Q: What is the target?

A: It is a bacterial protein, the UPF0213 protein in the ldhD 5' region, or possibly one domain of it. The binder is a nanobody.

Q: Target sequence: MEAPSENGFYFYVLWCADQTLYTGYTVNLKQRVARHNSGQGAKYTRVPKRRPVQLLYYESFENQHDAMSAEYFFKKQSRKEKLKYLKNNGVIVTTFSH

Starting nanobody: QVQLVESGGGLVQAGGSLRLSCAASGYTSSIYAMGWFRQAPGKEREGVAAMISSSGKTLYADSVKGRFTISRDKGKNTVYLQMDSLKPEDTATYYCAAFVKLGPGEGSIQWGQGTQVTVSS

A model of the two together, with the target as the first chain:
């Protein structure tokens, strides 16, 4: 998905260069993805092998509390469940093992 | 729109049990998960338990695993939280949540009013 330029309340999912998923919350998604890629994002994405990251998916919410609650719920799911949710929303990832 | 009706909270002694329920109505086909969050005074809201609507797969916070059980009725529009072996640390306002897809890139959460659970020592 292309990152919106507008401020909002976003739950989002990144595809990391090591083929892992990162789940986050932000008010400015375009800026946040850029900060991840510059190494000034979360501790997880500061590891060089995890960059560059790609925005796979996001959902906008009415408020911060709801976006953060969606983030919390998604984080608790297994990788298999996360990928199934993404596929059901039209997001398919390709791993190098293919 | 989805509406939620919660019940089942109260005061209980440590080691006791309570059962919360949450009934969803309205556009329930848009719900992809239901569950419970809680918030104690001075603490951040945390997820407690959830069920994915399509599969029935359950998720639990580590702090409640083995003590709490989420289930649902045959209609899949009512979820229950059976809370056993309650501890004073479980004292919080418990909120039912329904996770709703409004469309591509757009989510919503419908919240219950919250019910107080108080566990005395």
């Amino acid at each position: 998905m292309e990152a919106p330029s507008e401020n909002g309340f976003y739950f989002y999912v990144l595809w990391c260069a090591d083929q892992t998923l990162y789940t986050g919350y932000t008010v400015n998604l375009k800026q946040r993805v850029a900060r991840h890629n510059s190494g000034q994002g979360a501790k997880y994405t500061r590891v060089p092998k995890r960059r560059p990251v790609q925005l796979l998916y996001y959902e906008s919410f009415e408020n911060q509390h709801d976006a953060m609650s969606a983030e919390y719920f998604f984080k608790k799911q297994s990788r298999k469940e996360k990928l199934k949710y993404l596929k059901n929303n039209g997001v398919i990832v390709t791993t190098f093992s293919h | 729109q989805v509406q939620l009706v919660e019940s089942g909270g109260g005061l209980v002694q440590a080691g006791g049990s309570l059962r919360l329920s949450c009934a969803a109505s309205g556009y329930t086909s848009s719900i992809y998960a239901m569950g419970w969050f809680r918030q104690a005074p001075g603490k951040e809201r945390e997820g407690v338990a959830a069920m994915i609507s399509s599969s029935g797969k359950t998720l639990y916070a580590d702090s409640v695993k083995g003590r709490f059980t989420i289930s649902r009725d045959k209609g899949k529009n009512t979820v229950y939280l059976q809370m056993d072996s309650l501890k004073p640390e479980d004292t919080a306002t418990y909120y039912c949540a329904a996770f709703v897809k409004l469309g591509p890139g757009e989510g919503s959460i419908q919240w219950g009013q919250g019910t107080q659970v108080t566990v005395s020592s």

Where do they meet?

A: On a helical face of the target that includes D66, S69, F73 and Y85, and along a neighbouring strand from Y57 to S60. Numbering is sequential along each chain, with no antibody scheme. All structures and binding outcomes here are computed, not measured.

Q: Is predicted binding stronger or weaker with Y32R+F99I+K101M+S108V?

A: Much weaker, with no reliable bound arrangement. In the template, meaning the best design so far, Y32 in CDR1 rests on target F73 and Y85. In CDR3, F99 covers target S69, A70 and F73, K101 hydrogen-bonds to target Y57 and N89, and S108 grazes target F61. Losing both rings and the lysine's amine could all matter, but the effects cannot be separated.

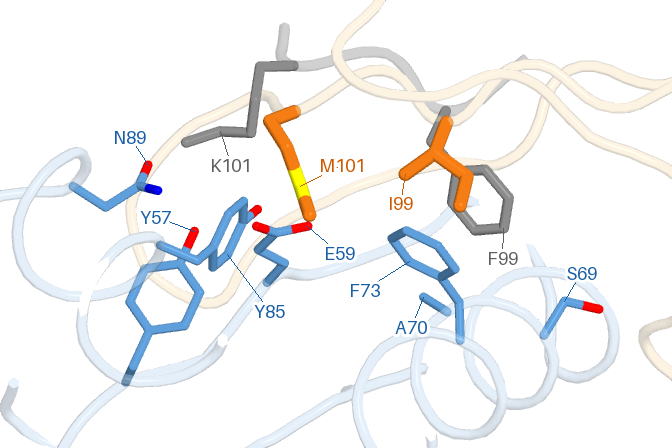
K101M and F99I overlaid on the template's pose near target Y57, F73 and N89, with old side chains gray, new ones orange and target residues blue. Each close-up shows one of several predicted models, with close polar atoms joined by dashes; the discussion ignores those that don't recur across predictions.

Q: Would I52Y+S108W be worth keeping?

A: No, predicted binding declines sharply, and the complex becomes uncertain. I52 in CDR2 only brushes target F73 and Q77, as S108 does target F61. A light contact need not mean spare room, and either large ring may crowd the interface.

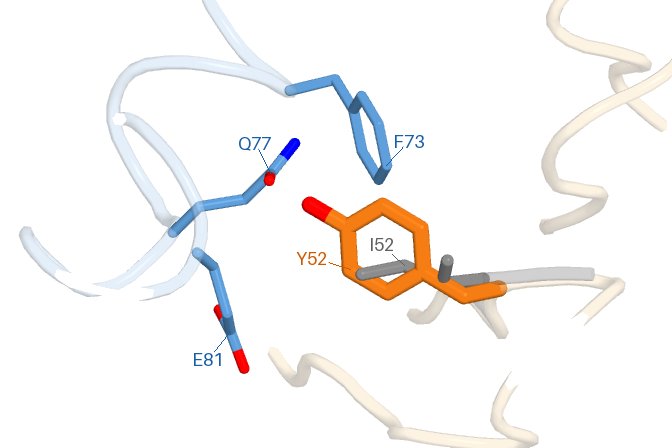
I52Y overlaid on the template's pose beside target F73, Q77 and E81.

Q: Verdict on Y32M+F99Y+G105D+S108D?

A: Highly detrimental in the prediction, which finds no convincing fit. This candidate removes the ring at 32, adds a hydroxyl to F99's largely nonpolar contact, and puts two acids into CDR3. One replaces G105, whose backbone hydrogen-bonds to target S60. Repulsion from target E59 is one possible cause among several.

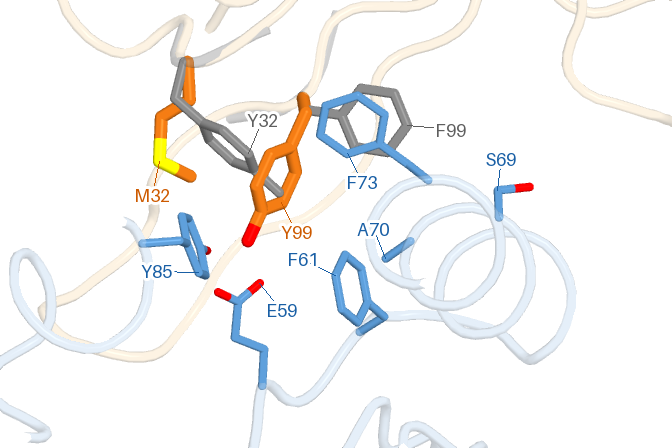
F99Y and Y32M overlaid on the template's pose near target A70, F73 and Y85.

Q: Does F99I+K101D+G107D+S108L strengthen or weaken binding?

A: It is predicted to weaken it greatly, leaving the binder's placement unresolved. K101 lies against target E59, so aspartate would set like charges together. G107, which also bonds to the backbone of target S60, gains another acid, and F99 loses its ring. No single mutation can take the blame.

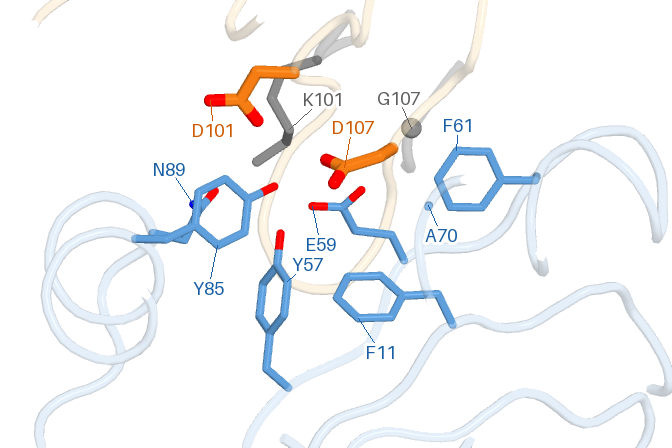
K101D and G107D overlaid on the template's pose near target Y57, E59 and F61.

Q: If K57L+G107N were adopted, would it help?

A: No, modelled binding falls steeply, without a dependable pose. Leucine removes the positive charge of CDR2's K57, which lies against target E81. Asparagine adds a side chain where G107 meets the target's strand. Either change could be responsible.

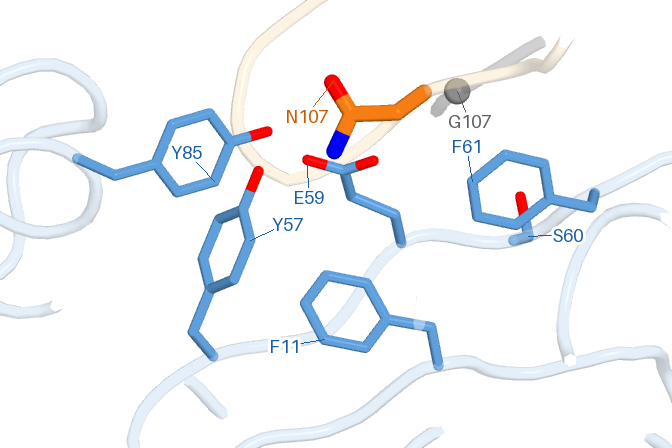
G107N overlaid on the template's pose beside target E59, S60 and F61.

Q: And the verdict on I109V?

A: Detrimental, as predicted. I109 in CDR3 sits against target D66 and S69. Valine, one carbon smaller, keeps D66 but trades S69 for target F61, perhaps filling this spot less well.

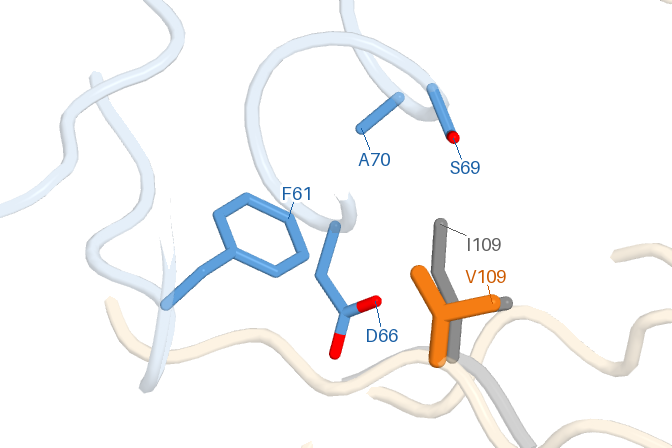
I109V among target F61, D66, S69 and A70.

Q: Stronger or weaker with K57S+G105A+E106R+I109V?

A: Stronger in the prediction, and this becomes the template. S57 hydrogen-bonds to target E81, where lysine simply leaned on it. A105 keeps the bonds to target S60 and adds contact with target Y58. R106, like the glutamate before it, only skims target E59 and S60, though its positive charge may suit that acidic neighbourhood. V109 touches target D66. Since I109V alone scores lower, the gain probably comes from the other mutations or the combination.

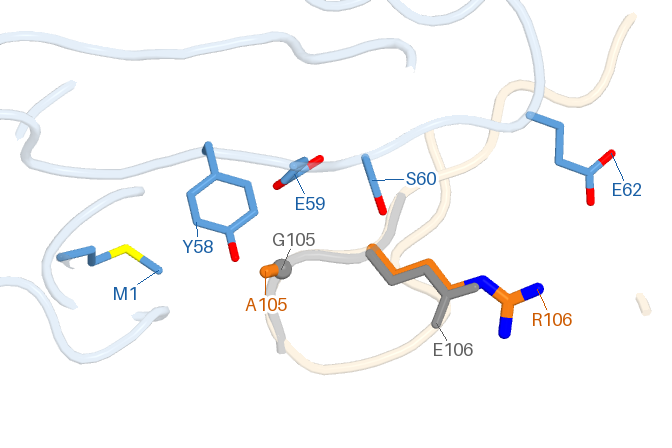
G105A and E106R near target Y58, E59, S60 and E62.

Q: Is G107V worth adopting?

A: No, predicted binding declines. Valine keeps the backbone bond to target S60 and adds contact with target E59 and F61. Elsewhere, binder Y32 gains hydrogen bonds, but binder K101 loses the template's salt bridge to target E59, and binder F37 takes over from A33 against target F73. A side chain here seems to shift the surrounding fit, so new contacts need not be a net gain.

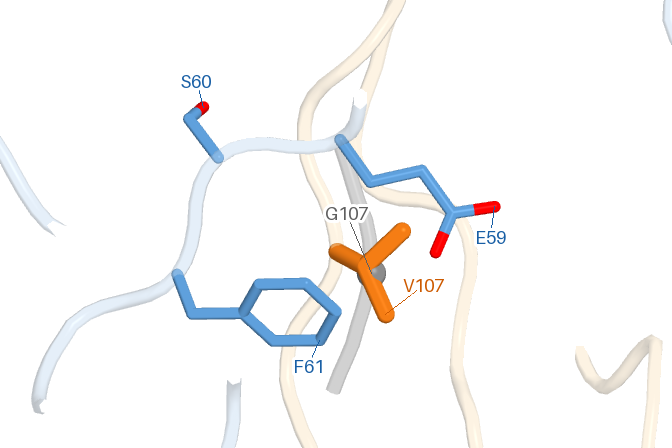
G107V beside target E59, S60 and F61.

Q: What is the verdict on A105Y?

A: Neutral: predicted binding is about equal, and alanine stays. Tyrosine retains the contact with target Y58 and the bonds to target S60, and also reaches target M1 and Y57. The position appears to have room for a ring without benefiting from it.

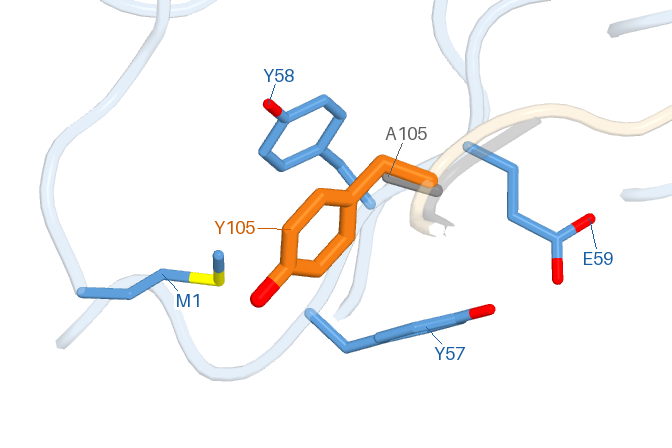
A105Y near target M1, Y57, Y58 and E59.

Q: Which word fits G107D, stronger or weaker?

A: Weaker, by prediction. The backbone bond to target S60 survives, but aspartate presses against target E59 and F61, close to E59's negative charge. Binder A33 again leaves target F73. Repulsion may contribute, yet uncharged valine also loses ground, so the simplest inference is that this spot suits having no side chain.

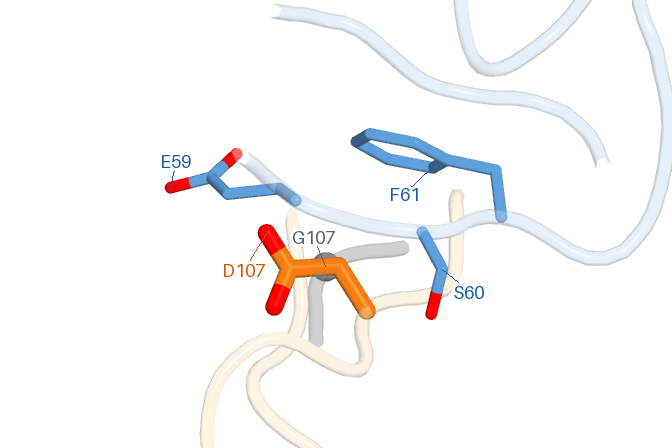
G107D next to target E59, S60 and F61.

Q: Would R106P be one to keep?

A: No, computed binding drops drastically, and no trustworthy complex emerges. R106 hardly meets target E59 and S60, so lost contacts explain little. It does sit between the two binder residues that bond to target S60. Proline restricts the backbone and lacks an amide hydrogen, which may disrupt that pairing.

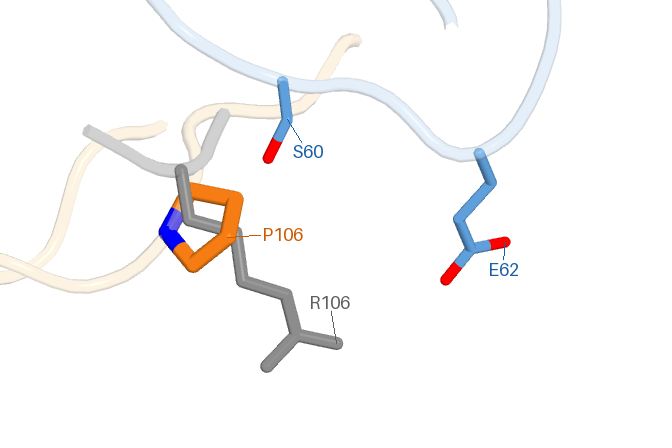
R106P overlaid on the template's pose near target S60 and E62.

Q: Verdict on T28K+T58K?

A: Beneficial in the prediction, and both mutations join the template. Neither position, 28 in CDR1 or 58 in CDR2, consistently touches the target before or after. Binder F37 moves from target Y72 to F73, and binder A33 leaves F73, but that also happens with G107D, so the contacts do not explain the gain. Added positive charge might act at a distance.

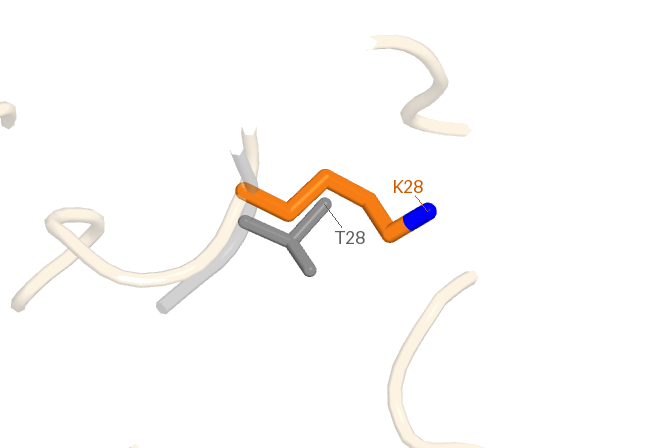
T28K, with no target residue close enough to be drawn.

Q: Does V109N make binding stronger or weaker?

A: Far weaker, as modelled, with no credible docking. In this template V109 nestles against target F61 and D66. Asparagine is similar in size but polar, and may be costly to bury beside a phenyl ring. The position seems to need a hydrophobic side chain.

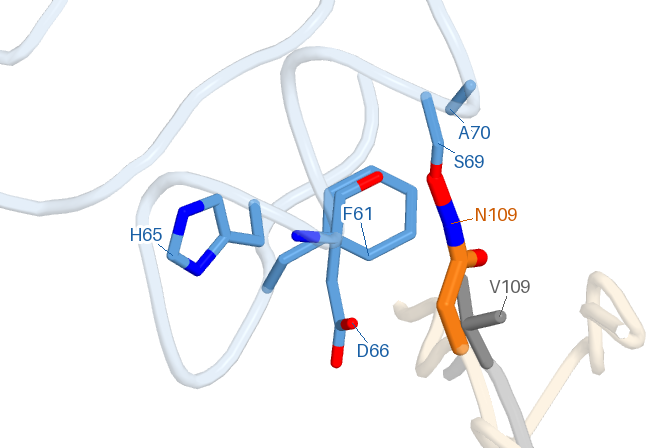
V109N among target F61, D66, S69 and A70.

Q: If Y32W were adopted, would it be worth keeping?

A: Yes, predicted binding improves, and it enters the template. Tyrosine here rests only on target Y85, whereas tryptophan spans target F74 and Y85. Its broader ring plausibly covers this aromatic patch better, enough to offset the loss of binder K101's salt bridge to target E59.

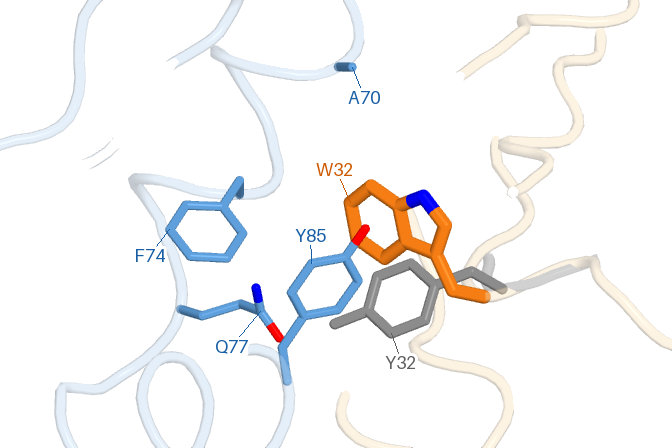
Y32W near target A70, F74, Q77 and Y85.

Q: How about A105N?

A: Neutral in the prediction, so the template is unchanged. Asparagine keeps alanine's contacts with target Y58 and S60 and adds a hydrogen bond to Y58's backbone, which may merely replace one to water. With alanine, tyrosine and asparagine faring alike, this position seems to work mainly through its backbone.

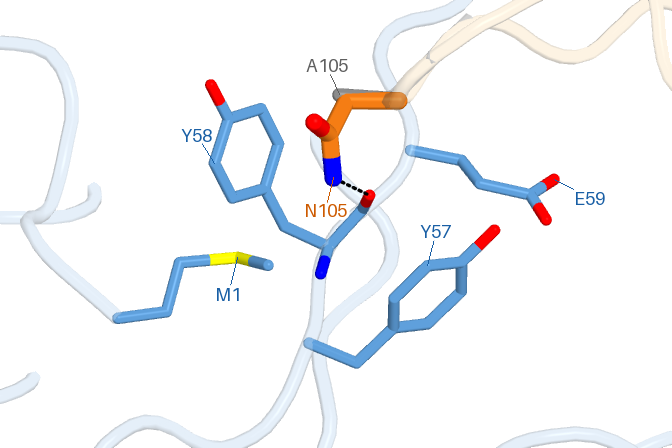
A105N near target M1, Y57, Y58 and E59.

Q: Stronger or weaker with W32R+L59K+S108P+V109E?

A: Very much weaker in the model, which cannot place the binder with confidence. W32 loses its ring contact with target F74 and Y85. L59 in CDR2, lying across target F73, K76 and Q77, becomes a positive charge near K76. V109 becomes an acid beside target D66, and proline constrains CDR3. Any of these could hurt.

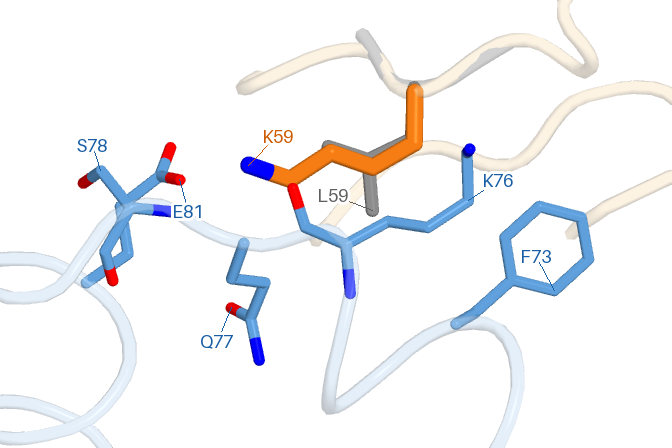
L59K overlaid on the template's pose near target F73, K76 and Q77.

Q: Would W32M+G107S+S108L+V109H be worth taking on?

A: No, predicted binding declines heavily, and the binding mode is left in doubt. The ring against target F74 and Y85 goes, G107 gains a side chain at target S60, S108 grows beside target F61, and a polar ring replaces valine against F61 and D66. The result fits the single mutations at 107 and 109, though it isolates nothing.

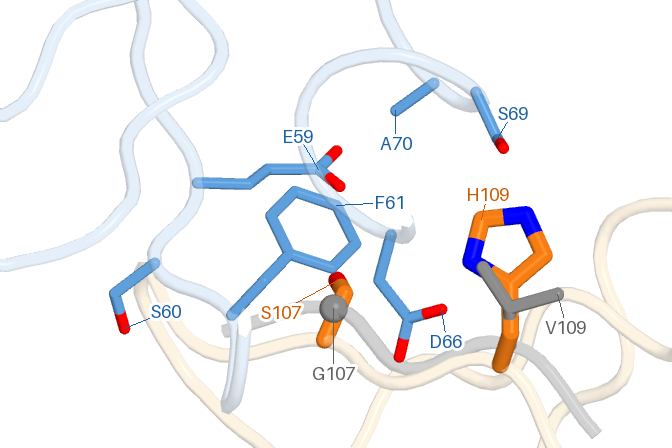
V109H and G107S near target S60, F61, D66 and S69.

Q: Verdict on L59Q?

A: Detrimental, according to the prediction. Glutamine still touches target F73 and K76, and hydrogen-bonds to F73's backbone, but loses leucine's contact with target Q77. The new bond apparently does not make up for giving up a nonpolar side chain against F73.

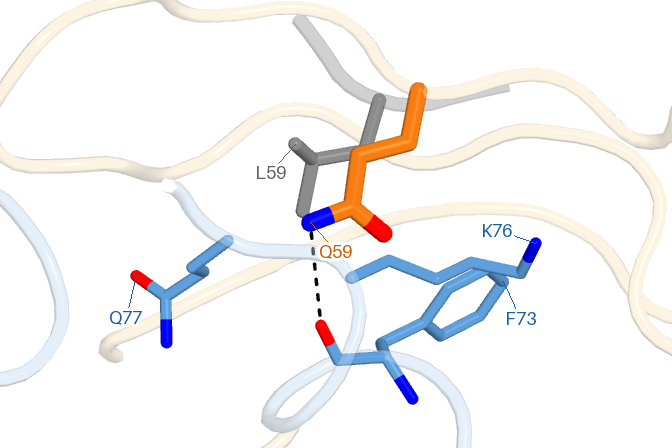
L59Q beside target F73, K76 and Q77.

Q: Which design comes out best overall?

A: The one carrying T28K+Y32W+K57S+T58K+G105A+E106R+I109V. Its predicted binding is far better than that of the starting nanobody, and its modelled interface is confident.

Final sequence: QVQLVESGGGLVQAGGSLRLSCAASGYKSSIWAMGWFRQAPGKEREGVAAMISSSGSKLYADSVKGRFTISRDKGKNTVYLQMDSLKPEDTATYYCAAFVKLGPARGSVQWGQGTQVTVSS

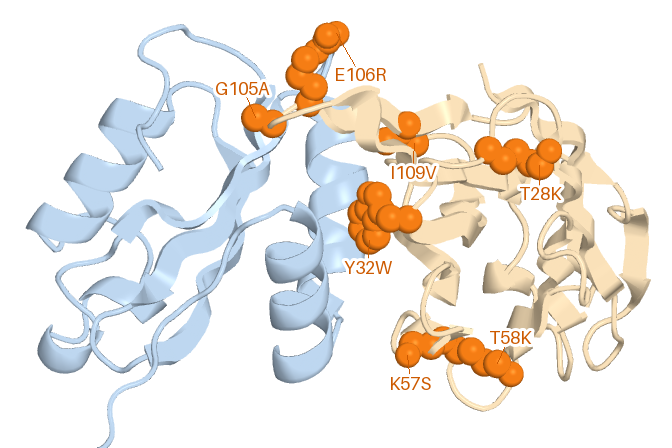
The whole final complex, with the target pale blue, the binder pale orange, and side chains that differ from the start as orange spheres.

Q: So what does this target want from a binder?

A: On the helical face, the predictions favor hydrophobic cover: tryptophan at binder position 32 against target F74 and Y85, leucine at 59 against target F73, and a branched nonpolar residue at 109 by target F61 and D66. Binder F99 and framework F37 also cover target S69 and F73, while framework W111 hydrogen-bonds to target D66, although none is tested alone.

Along the strand, they favor a CDR3 whose backbone pairs with target S60 through positions 105 and 107. Glycine is preferred at 107, while 105 accepts small, polar or aromatic side chains. The best design also has S57 bonding to target E81, K101 bonding to target N89, and positive charges at 28, 58 and 106, whose individual contributions are unresolved.

The predictions argue against a side chain at 107, proline at 106, and polar replacements at 59 or 109. Acids near target E59 or D66 also warrant caution, though most appear only alongside other mutations. An extra contact or hydrogen bond is not, by itself, a sign of better predicted binding.